Engineer: The target is a DUF2642 domain-containing protein from Bacillaceae, possibly just one domain of it: MSTNNGGVLDILRKLAPGAPVAEIYLRGKKVPLVNYVTMTGDLVFFNGPNCEVCVFEVADINGVCFLPVEAD

The starting antibody Fv, numbered sequentially along each chain, is: VH: EVKLVESGGGLVKPGGSLKLSCAASGFTFSSYRMSWVRQTPEKRLEWVATITALFNLSYSLDSVKGRFTFFRDNARNTLYLQMSSLRSEDTAMYFCSRENRYTGLDYWGQGTLVTVSS VL: DVLMTQTPLSLPVGLGDQASISCRSSQSLEDMFGTNYLEWYLQKPGQSPKLLIYKASNRFSGVPDRFSGSGSGTDFTLKISRVEAEDLGVYYCFQSLFMPPTFGGGTKLEIK

Computed backbone of the complex, before any changes:
């Protein structure tokens, strides 16, 4: 399994609140999400599929995948 | 109709290089994650990489990191795989596929054969 | 890496028979929301794989209702209620919960 790098952190820093996020990989395991909320310190906040707010350590995120704006 | 066509396969010696292409049509290419999957001579399927729709991020097997480079050209509706330092264990039929987030690898190309042999 | 074990490796059947293929994973494929990230693919002779079942039990568009998927966690089954000639080929299970995503070794469905 590939290790986390600074590229994921750099991408997360560029997201606007509400940006669609399909999932992250948390220590190699998929965590489905809906959208980005905010990032403060070492923590990042997302909305999850069940209308919950999910909070993760940024250092534990190994990948991020996005929803397309429009899908076929 | 959704269509994916791979090309660029061939016979190379160990240590050699090849560039594979996957031409896409019939859907909004820039909106979909795309994947490379290979099938060995023993018919084993192995996921190789996924290339995201946004930010050109790629995730791949550790065994190909540093040897394979993945990229896409959304203007040309084409997915690429640049292979280098090829080994005999890289011998396989290479498929590209479209990934639907909700379902899976919903459309596959016909594959392009890469043979690494001395 | 998550190991995906399929049984049997080869399944001879008569046309019209019921067929059952097992897939077991080395880790649970169920996420915190109850979704099982298990897919089934069929590769017919000379063709590329095609998606049959996603999320353990949902048929992909155009897949006949004689195909059904079931199971959860680490133990999954694909059933074909009445095998037709067009169903022959190699069936693969696939997990997409853990990176890297991994395939099972395949089950060849063939005529007795």
């Amino acid at each position: 399994m590939s290790t986390n790098n600074g590229g994921v952190l750099d991408i997360l820093r560029k997201l606007a609140p509400g940006a669609p996020v399909a999932e992250i990989y948390l220590r190699g395991k998929k965590v489905p999400l809906v959208n980005y909320v905010t990032m403060t310190g070492d923590l990042v906040f997302f909305n999850g599929p069940n209308c919950e707010v999910c909070v993760f350590e940024v250092a534990d995120i190994n990948g991020v995948c996005f929803l397309p704006v429009e899908a076929d | 109709e959704v269509k994916l066509v791979e090309s660029g396969g061939g016979l190379v010696k160990p240590g050699g290089s090849l560039k594979l292409s996957c031409a896409a049509s019939g859907f909004t290419f820039s909106s979909y994650r795309m994947s490379w999957v290979r099938q060995t001579p023993e018919k084993r399927l192995e996921w190789v990489a996924t290339i995201t729709a946004l930010f050109n991020l790629s995730y791949s097997l550790d065994s190909v990191k540093g040897r394979f480079t993945f990229f896409r050209d959304n203007a040309r509706n084409t997915l690429y795989l640049q292979m280098s330092s090829l080994r005999s264990e890289d011998t396989a039929m290479y498929f590209c596929s479209r990934e639907n987030r909700y379902t899976g690898l919903d459309y596959w190309g016909q594959g392009t054969l890469v043979t690494v042999s001395s | 890496d998550v190991l995906m074990t399929q049984t049997p490796l080869s399944l001879p059947v008569g046309l019209g028979d019921q067929a059952s293929i097992s897939c077991r994973s080395s880790q649970s494929l169920e996420d915190m929301f109850g979704t099982n990230y298990l897919e089934w693919y069929l590769q017919k002779p000379g063709q590329s794989p095609k998606l049959l079942i996603y999320k353990a039990s949902n048929r992909f568009s155009g897949v006949p209702d004689r195909f059904s998927g079931s199971g959860s966690g680490t133990d999954f089954t694909l059933k074909i209620s009445r095998v037709e000639a067009e169903d022959l080929g190699v069936y693969y299970c696939f997990q997409s919960l853990f990176m890297p995503p991994t395939f099972g070794g395949g089950t060849k469905l063939e005529i007795k």

Analyst: The structures and the effects on binding are all computed predictions, not measurements.

Engineer: What happens with phenylalanine in place of heavy-chain Leu54, which rests against target Phe66 from CDR-H2?

Analyst: Affinity is expected to stay about level. The ring meets the same Phe66, so the extra bulk seems to add little. The starting design remains the incumbent.

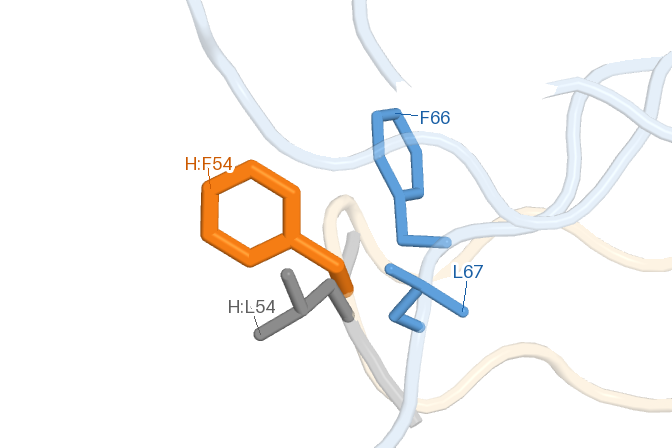
Phenylalanine in place of heavy-chain Leu54 near target Phe66 and Leu67, with the old side chain gray, the new one orange and target residues blue. Throughout, dashed lines are the polar contacts of just the one model drawn; the text counts only contacts that most of the models share.

Engineer: Take three heavy-chain edits together: tyrosine in place of Phe27, glycine in place of Tyr32 and isoleucine in place of Leu57. Phe27 grazes target Asp72, Tyr32 hydrogen-bonds to its backbone, and Leu57 brushes target Val64.

Analyst: No real change in affinity is expected, so none is kept. Positions 27 and 32 lose touch with the target, while Ile57 reaches target Ile11. Losses and gains may cancel, or all may be minor.

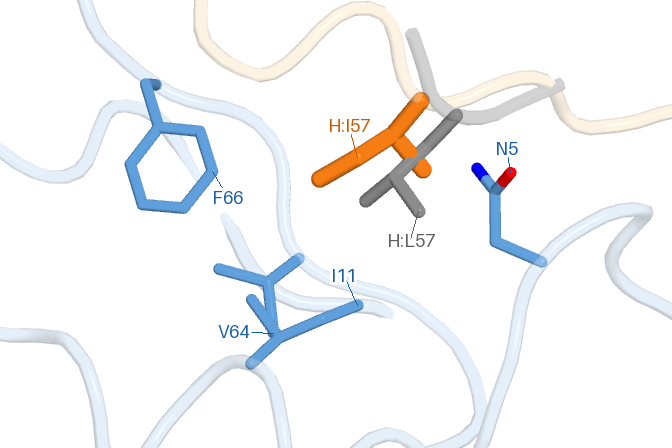
Isoleucine in place of heavy-chain Leu57, with target Ile11, Val64 and Phe66.

Engineer: What about phenylalanine in place of heavy-chain Leu54, proline in place of Phe55 and tyrosine in place of Leu57? That loop touches target Ile11 and Phe66, and faintly Val64.

Analyst: This candidate is expected to reduce affinity and is dropped. No reliable bound arrangement emerges. Phe54 was tolerated alone, so proline's rigid backbone or tyrosine's bulk may be responsible, but neither is isolated.

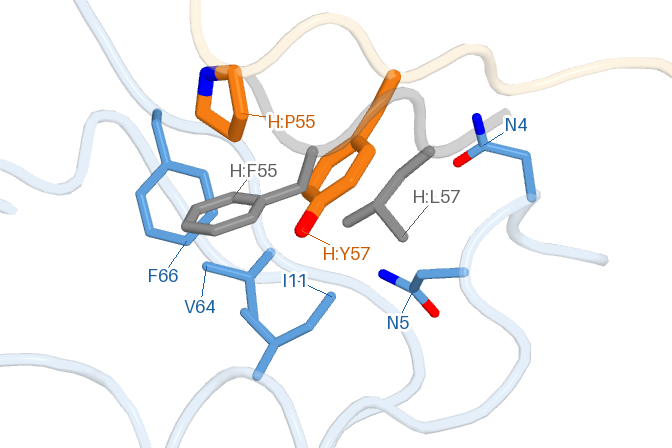
Proline in place of heavy-chain Phe55 and tyrosine in place of Leu57, near target Ile11, Val64 and Phe66.

Engineer: And threonine in place of heavy-chain Phe27, the CDR-H1 residue grazing target Asp72?

Analyst: The incumbent stays, with expected affinity essentially unchanged. Threonine makes no lasting contact, suggesting the ring contributed little there.

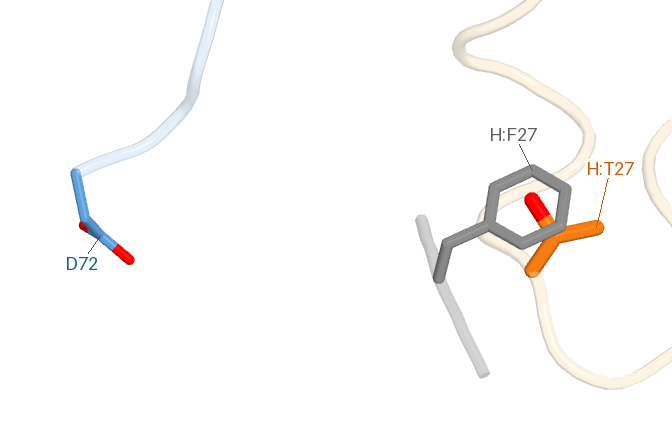
Threonine in place of heavy-chain Phe27, beside target Asp72.

Engineer: Heavy-chain Phe55 lies against target Ile11 and Phe66. How does methionine in its place fare?

Analyst: It is expected to leave affinity much the same and is not kept. Methionine covers both residues, so a flexible hydrophobic chain can apparently stand in for the ring.

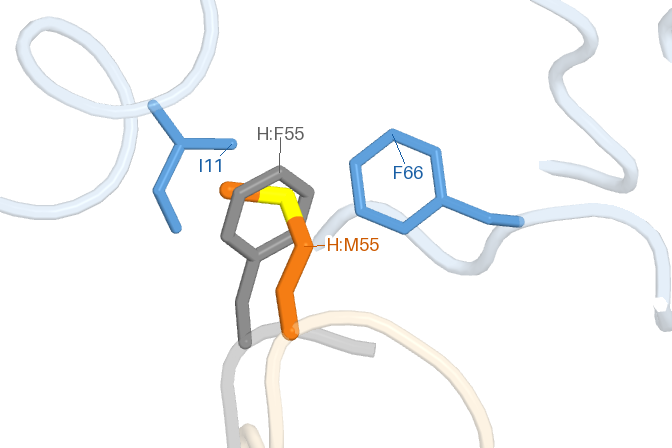
Methionine in place of heavy-chain Phe55, with target Ile11 and Phe66.

Engineer: What of tryptophan in place of heavy-chain Tyr32, which bonds to the backbone of target Asp72?

Analyst: Expected affinity hardly moves, and tyrosine stays. Tryptophan finds no stable partner, so that bond to the target's last residue looks dispensable.

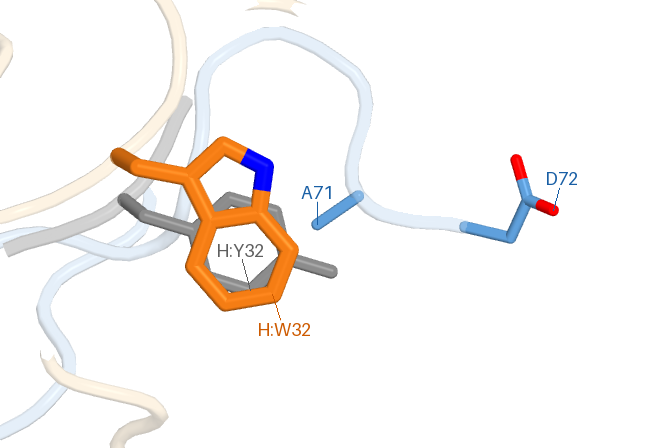
Tryptophan in place of heavy-chain Tyr32, near target Ala71 and Asp72.

Engineer: Consider valine in place of heavy-chain Ala53, serine in place of light-chain Leu97 and aspartate in place of light-chain Phe98. Ala53 has no regular contact. The two CDR-L3 residues lean on target Lys29, and Leu97 also pairs backbones with target Lys30.

Analyst: Together they are expected to enhance affinity, and all three enter the incumbent. Val53 meets target Phe66. Ser97 keeps the backbone pairing and hydrogen-bonds to Lys29, while Asp98 forms a salt bridge with it. Heavy-chain residues 55 to 57 also gain contacts with target Lys14, Asn4 and Asn5. Polar partners plausibly suit a charged lysine better than hydrophobic ones, though no single edit can be credited.

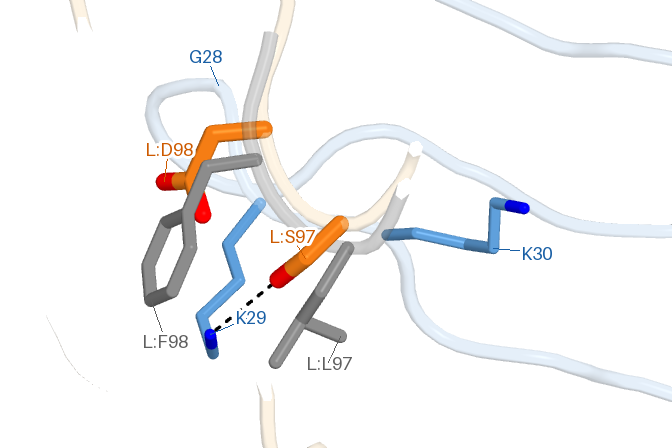
Serine in place of light-chain Leu97 and aspartate in place of Phe98, with target Gly28, Lys29 and Lys30.

Engineer: Heavy-chain Ser31 hydrogen-bonds to the backbone of target Glu70. What does asparagine in its place do?

Analyst: It is expected to be neutral for affinity, so serine stays. The bond gives way to packing against target Pro68 and Glu70, apparently an even trade.

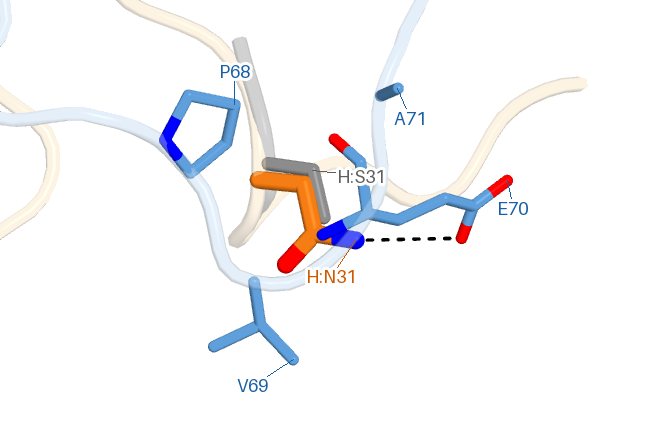
Asparagine in place of heavy-chain Ser31, near target Pro68 and Glu70.

Engineer: And tyrosine in place of heavy-chain Phe27 by itself, where the ring skims target Asp72?

Analyst: Affinity is expected to hold steady, and the edit is set aside. The contact remains marginal. Elsewhere, heavy-chain Arg101 gains a bond to the backbone of target Leu33, while heavy-chain Glu99 nears the like-charged target Glu23, perhaps offsetting it.

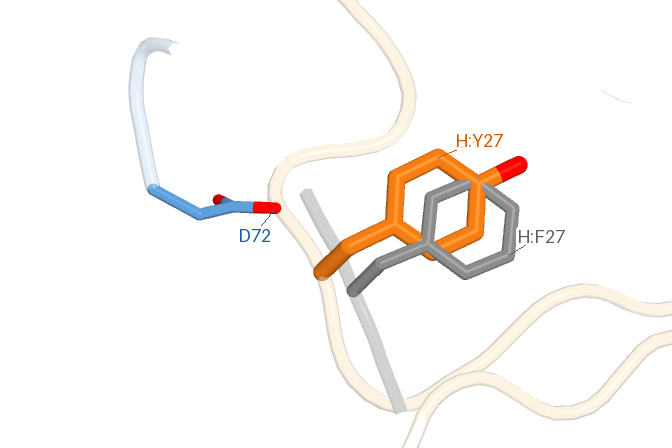
Tyrosine in place of heavy-chain Phe27, beside target Asp72.

Engineer: Heavy-chain Phe55 now touches target Ile11, Lys14 and Phe66. What about isoleucine in its place?

Analyst: Little difference in affinity is expected, and the incumbent stands. Yet isoleucine holds none of those contacts, and heavy-chain bonds to target Met1, Ser2 and Asn4 disappear. The contacts don't explain this outcome.

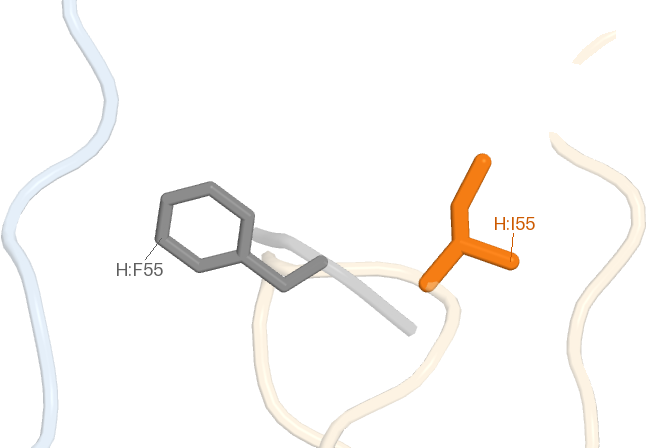
Isoleucine in place of heavy-chain Phe55, with the old binder overlaid on the new pose and no target residue near enough to draw.

Engineer: In CDR-L1, light-chain Phe33 sits against target Pro32 and Pro49. How does tryptophan in its place fare?

Analyst: This edit is expected to enhance affinity and joins the incumbent. Tryptophan keeps both prolines, reaches target Glu52 and Cys54, and hydrogen-bonds to the Pro32 backbone. Its wider ring and NH donor, which phenylalanine lacks, probably account for the gain.

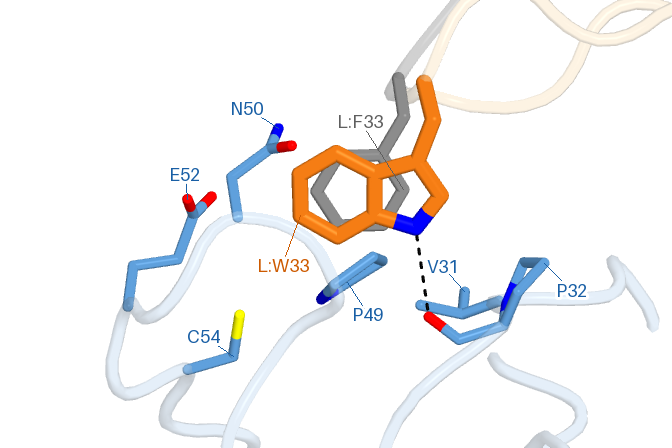
Tryptophan in place of light-chain Phe33, among target Pro32, Pro49, Glu52 and Cys54.

Engineer: What about arginine in place of heavy-chain Tyr32, currently resting on target Asp72?

Analyst: Expected affinity is about the same, so it is not adopted. Despite the opposite charges, arginine forms no lasting contact, perhaps because the target's tail is mobile.

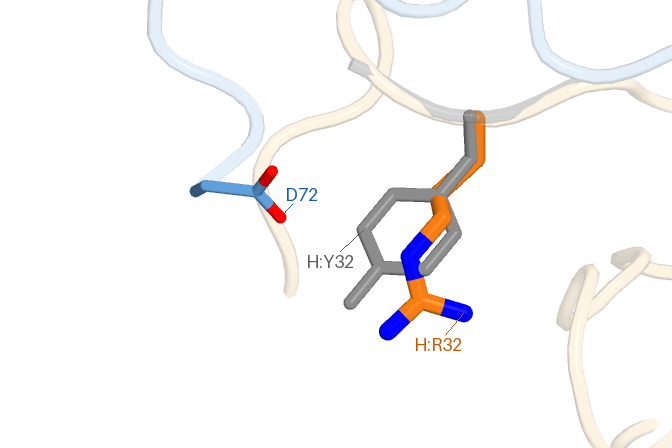
Arginine in place of heavy-chain Tyr32, near target Asp72.

Engineer: Heavy-chain Arg33 makes a salt bridge with target Glu23 and touches target Cys65. What happens with tryptophan in its place?

Analyst: That is expected to reduce affinity, and arginine stays. Tryptophan keeps Cys65 but loses the salt bridge, the likely cost. Heavy-chain framework contacts with target Met1 and Ser2 go too.

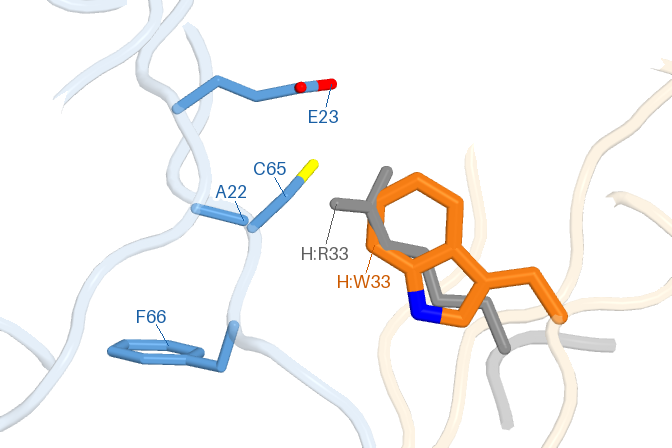
Tryptophan in place of heavy-chain Arg33, with target Glu23, Cys65 and Phe66.

Engineer: And aspartate in place of heavy-chain Thr52, which only just reaches target Cys65 from CDR-H2?

Analyst: Aspartate is expected to enhance affinity, making this candidate the incumbent. It settles against Cys65 and hydrogen-bonds to the backbone of target Phe66. A carboxylate is a good acceptor for a backbone NH, which may explain the benefit.

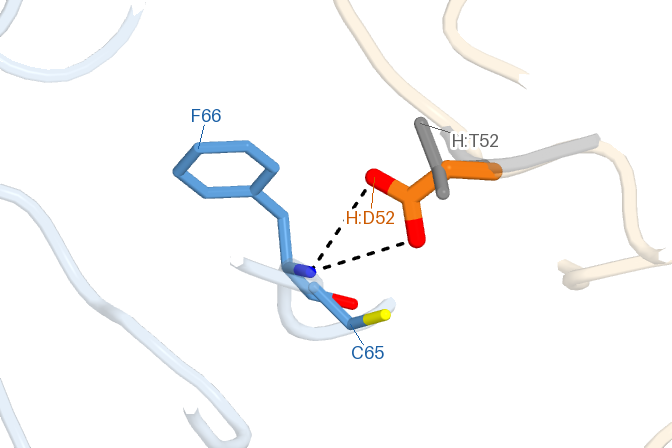
Aspartate in place of heavy-chain Thr52, beside target Cys65 and Phe66.

Engineer: What about tyrosine in place of heavy-chain Arg33, the partner of target Glu23 and Cys65?

Analyst: It is expected to reduce affinity sharply and is discarded. Tyrosine touches Cys65 and Phe66 and bonds to the latter's backbone, but the salt bridge is gone. Heavy-chain Asp52 and Val53 also lose their packing on Cys65 and Phe66, respectively. Both aromatic replacements suggest this site needs the positive charge, and tyrosine may also crowd its neighbors.

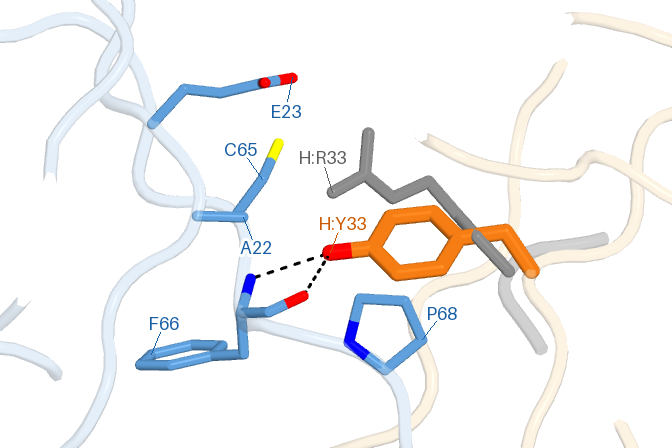
Tyrosine in place of heavy-chain Arg33, with target Glu23, Cys65 and Phe66.

Engineer: Light-chain Leu29 makes glancing contact with target Lys29. What does glutamine in its place do?

Analyst: No appreciable shift in affinity is expected, so leucine stays. Glutamine is equally peripheral. Light-chain Tyr37 picks up target Pro32, while light-chain Ser97 and Asp98 give up some contact with target Lys29, possibly balancing out.

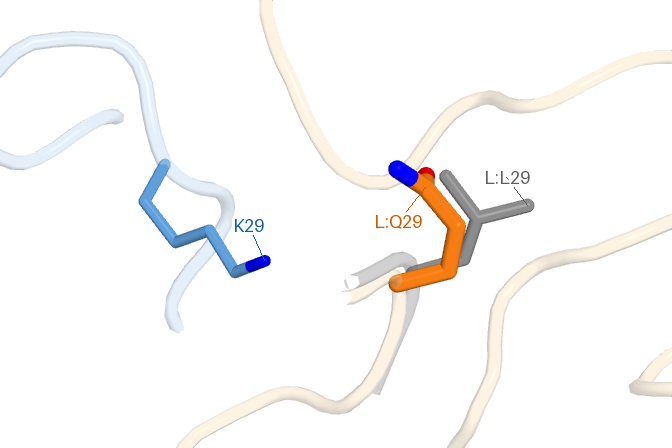
Glutamine in place of light-chain Leu29, near target Lys29.

Engineer: How about tryptophan in place of light-chain Tyr37, which lies along target Lys30 from CDR-L1?

Analyst: The incumbent takes this edit, as it is expected to enhance affinity. Tryptophan spans target Lys30 and Pro32, and light-chain Ser96 gains a hydrogen bond to Lys30. The broader ring probably covers more nonpolar surface and may help position the lysine.

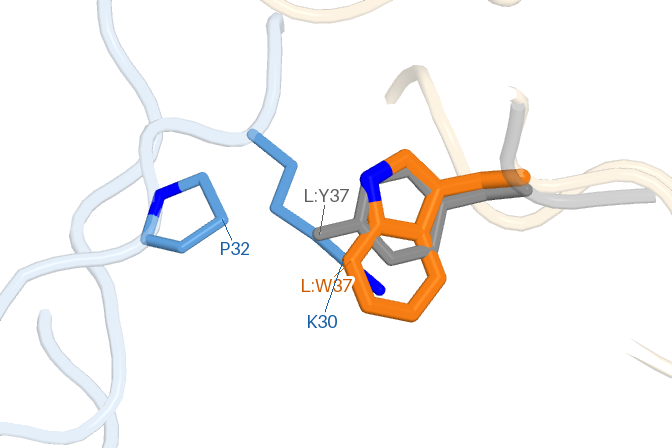
Tryptophan in place of light-chain Tyr37, with target Lys30 and Pro32.

Engineer: In CDR-H3, heavy-chain Arg101 touches target Ala22 and Leu67, bonds to the Ala22 backbone and forms a salt bridge with target Glu23. What about histidine in its place?

Analyst: Affinity is expected to remain comparable, and arginine is retained. Histidine keeps the packing but loses both polar interactions. These may matter less because heavy-chain Arg33 already pairs with Glu23.

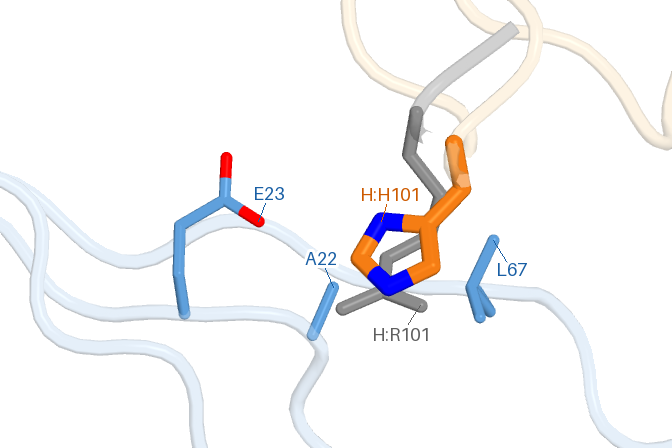
Histidine in place of heavy-chain Arg101, with target Ala22, Glu23 and Leu67.

Engineer: Which design comes out best overall?

Analyst: The incumbent, carrying heavy-chain Asp52 and Val53 and light-chain Trp33, Trp37, Ser97 and Asp98. It is expected to enhance affinity greatly over the start, though its modelled interface is only moderately certain.

Its sequence is: VH: EVKLVESGGGLVKPGGSLKLSCAASGFTFSSYRMSWVRQTPEKRLEWVATIDVLFNLSYSLDSVKGRFTFFRDNARNTLYLQMSSLRSEDTAMYFCSRENRYTGLDYWGQGTLVTVSS VL: DVLMTQTPLSLPVGLGDQASISCRSSQSLEDMWGTNWLEWYLQKPGQSPKLLIYKASNRFSGVPDRFSGSGSGTDFTLKISRVEAEDLGVYYCFQSSDMPPTFGGGTKLEIK

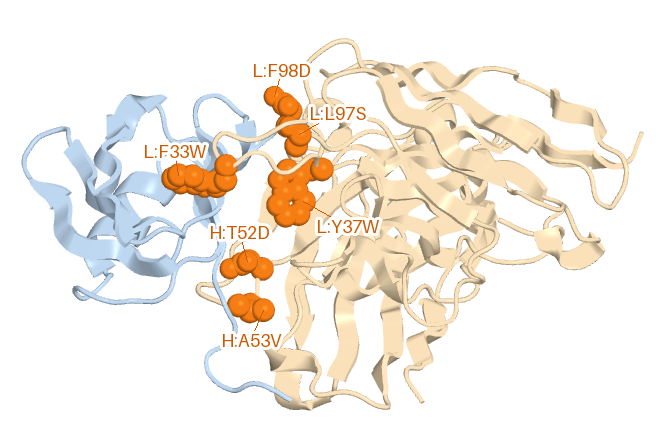
The whole final complex, with the target pale blue, the binder pale orange and side chains that differ from the start as orange spheres.

Engineer: So what does this target want from a binder?

Analyst: The predictions favor arginine at heavy-chain 33 facing target Glu23, and a hydrogen-bond acceptor at heavy-chain 52 for the target Phe66 backbone. Hydrophobic residues at heavy-chain 53 to 55 cover Phe66 and Ile11, with some freedom in their identity.

They also favor tryptophans at light-chain 33 and 37, around target Pro32, Pro49 and Lys30. Polar and acidic side chains at light-chain 97 and 98 appear to suit target Lys29, though they were only assessed together with heavy-chain Val53.

Edits at heavy-chain 27, 31 and 32, facing the target's tail, offer no predicted gain. The predictions argue against aromatic rings at heavy-chain 33, and against combining Phe54, Pro55 and Tyr57 in CDR-H2.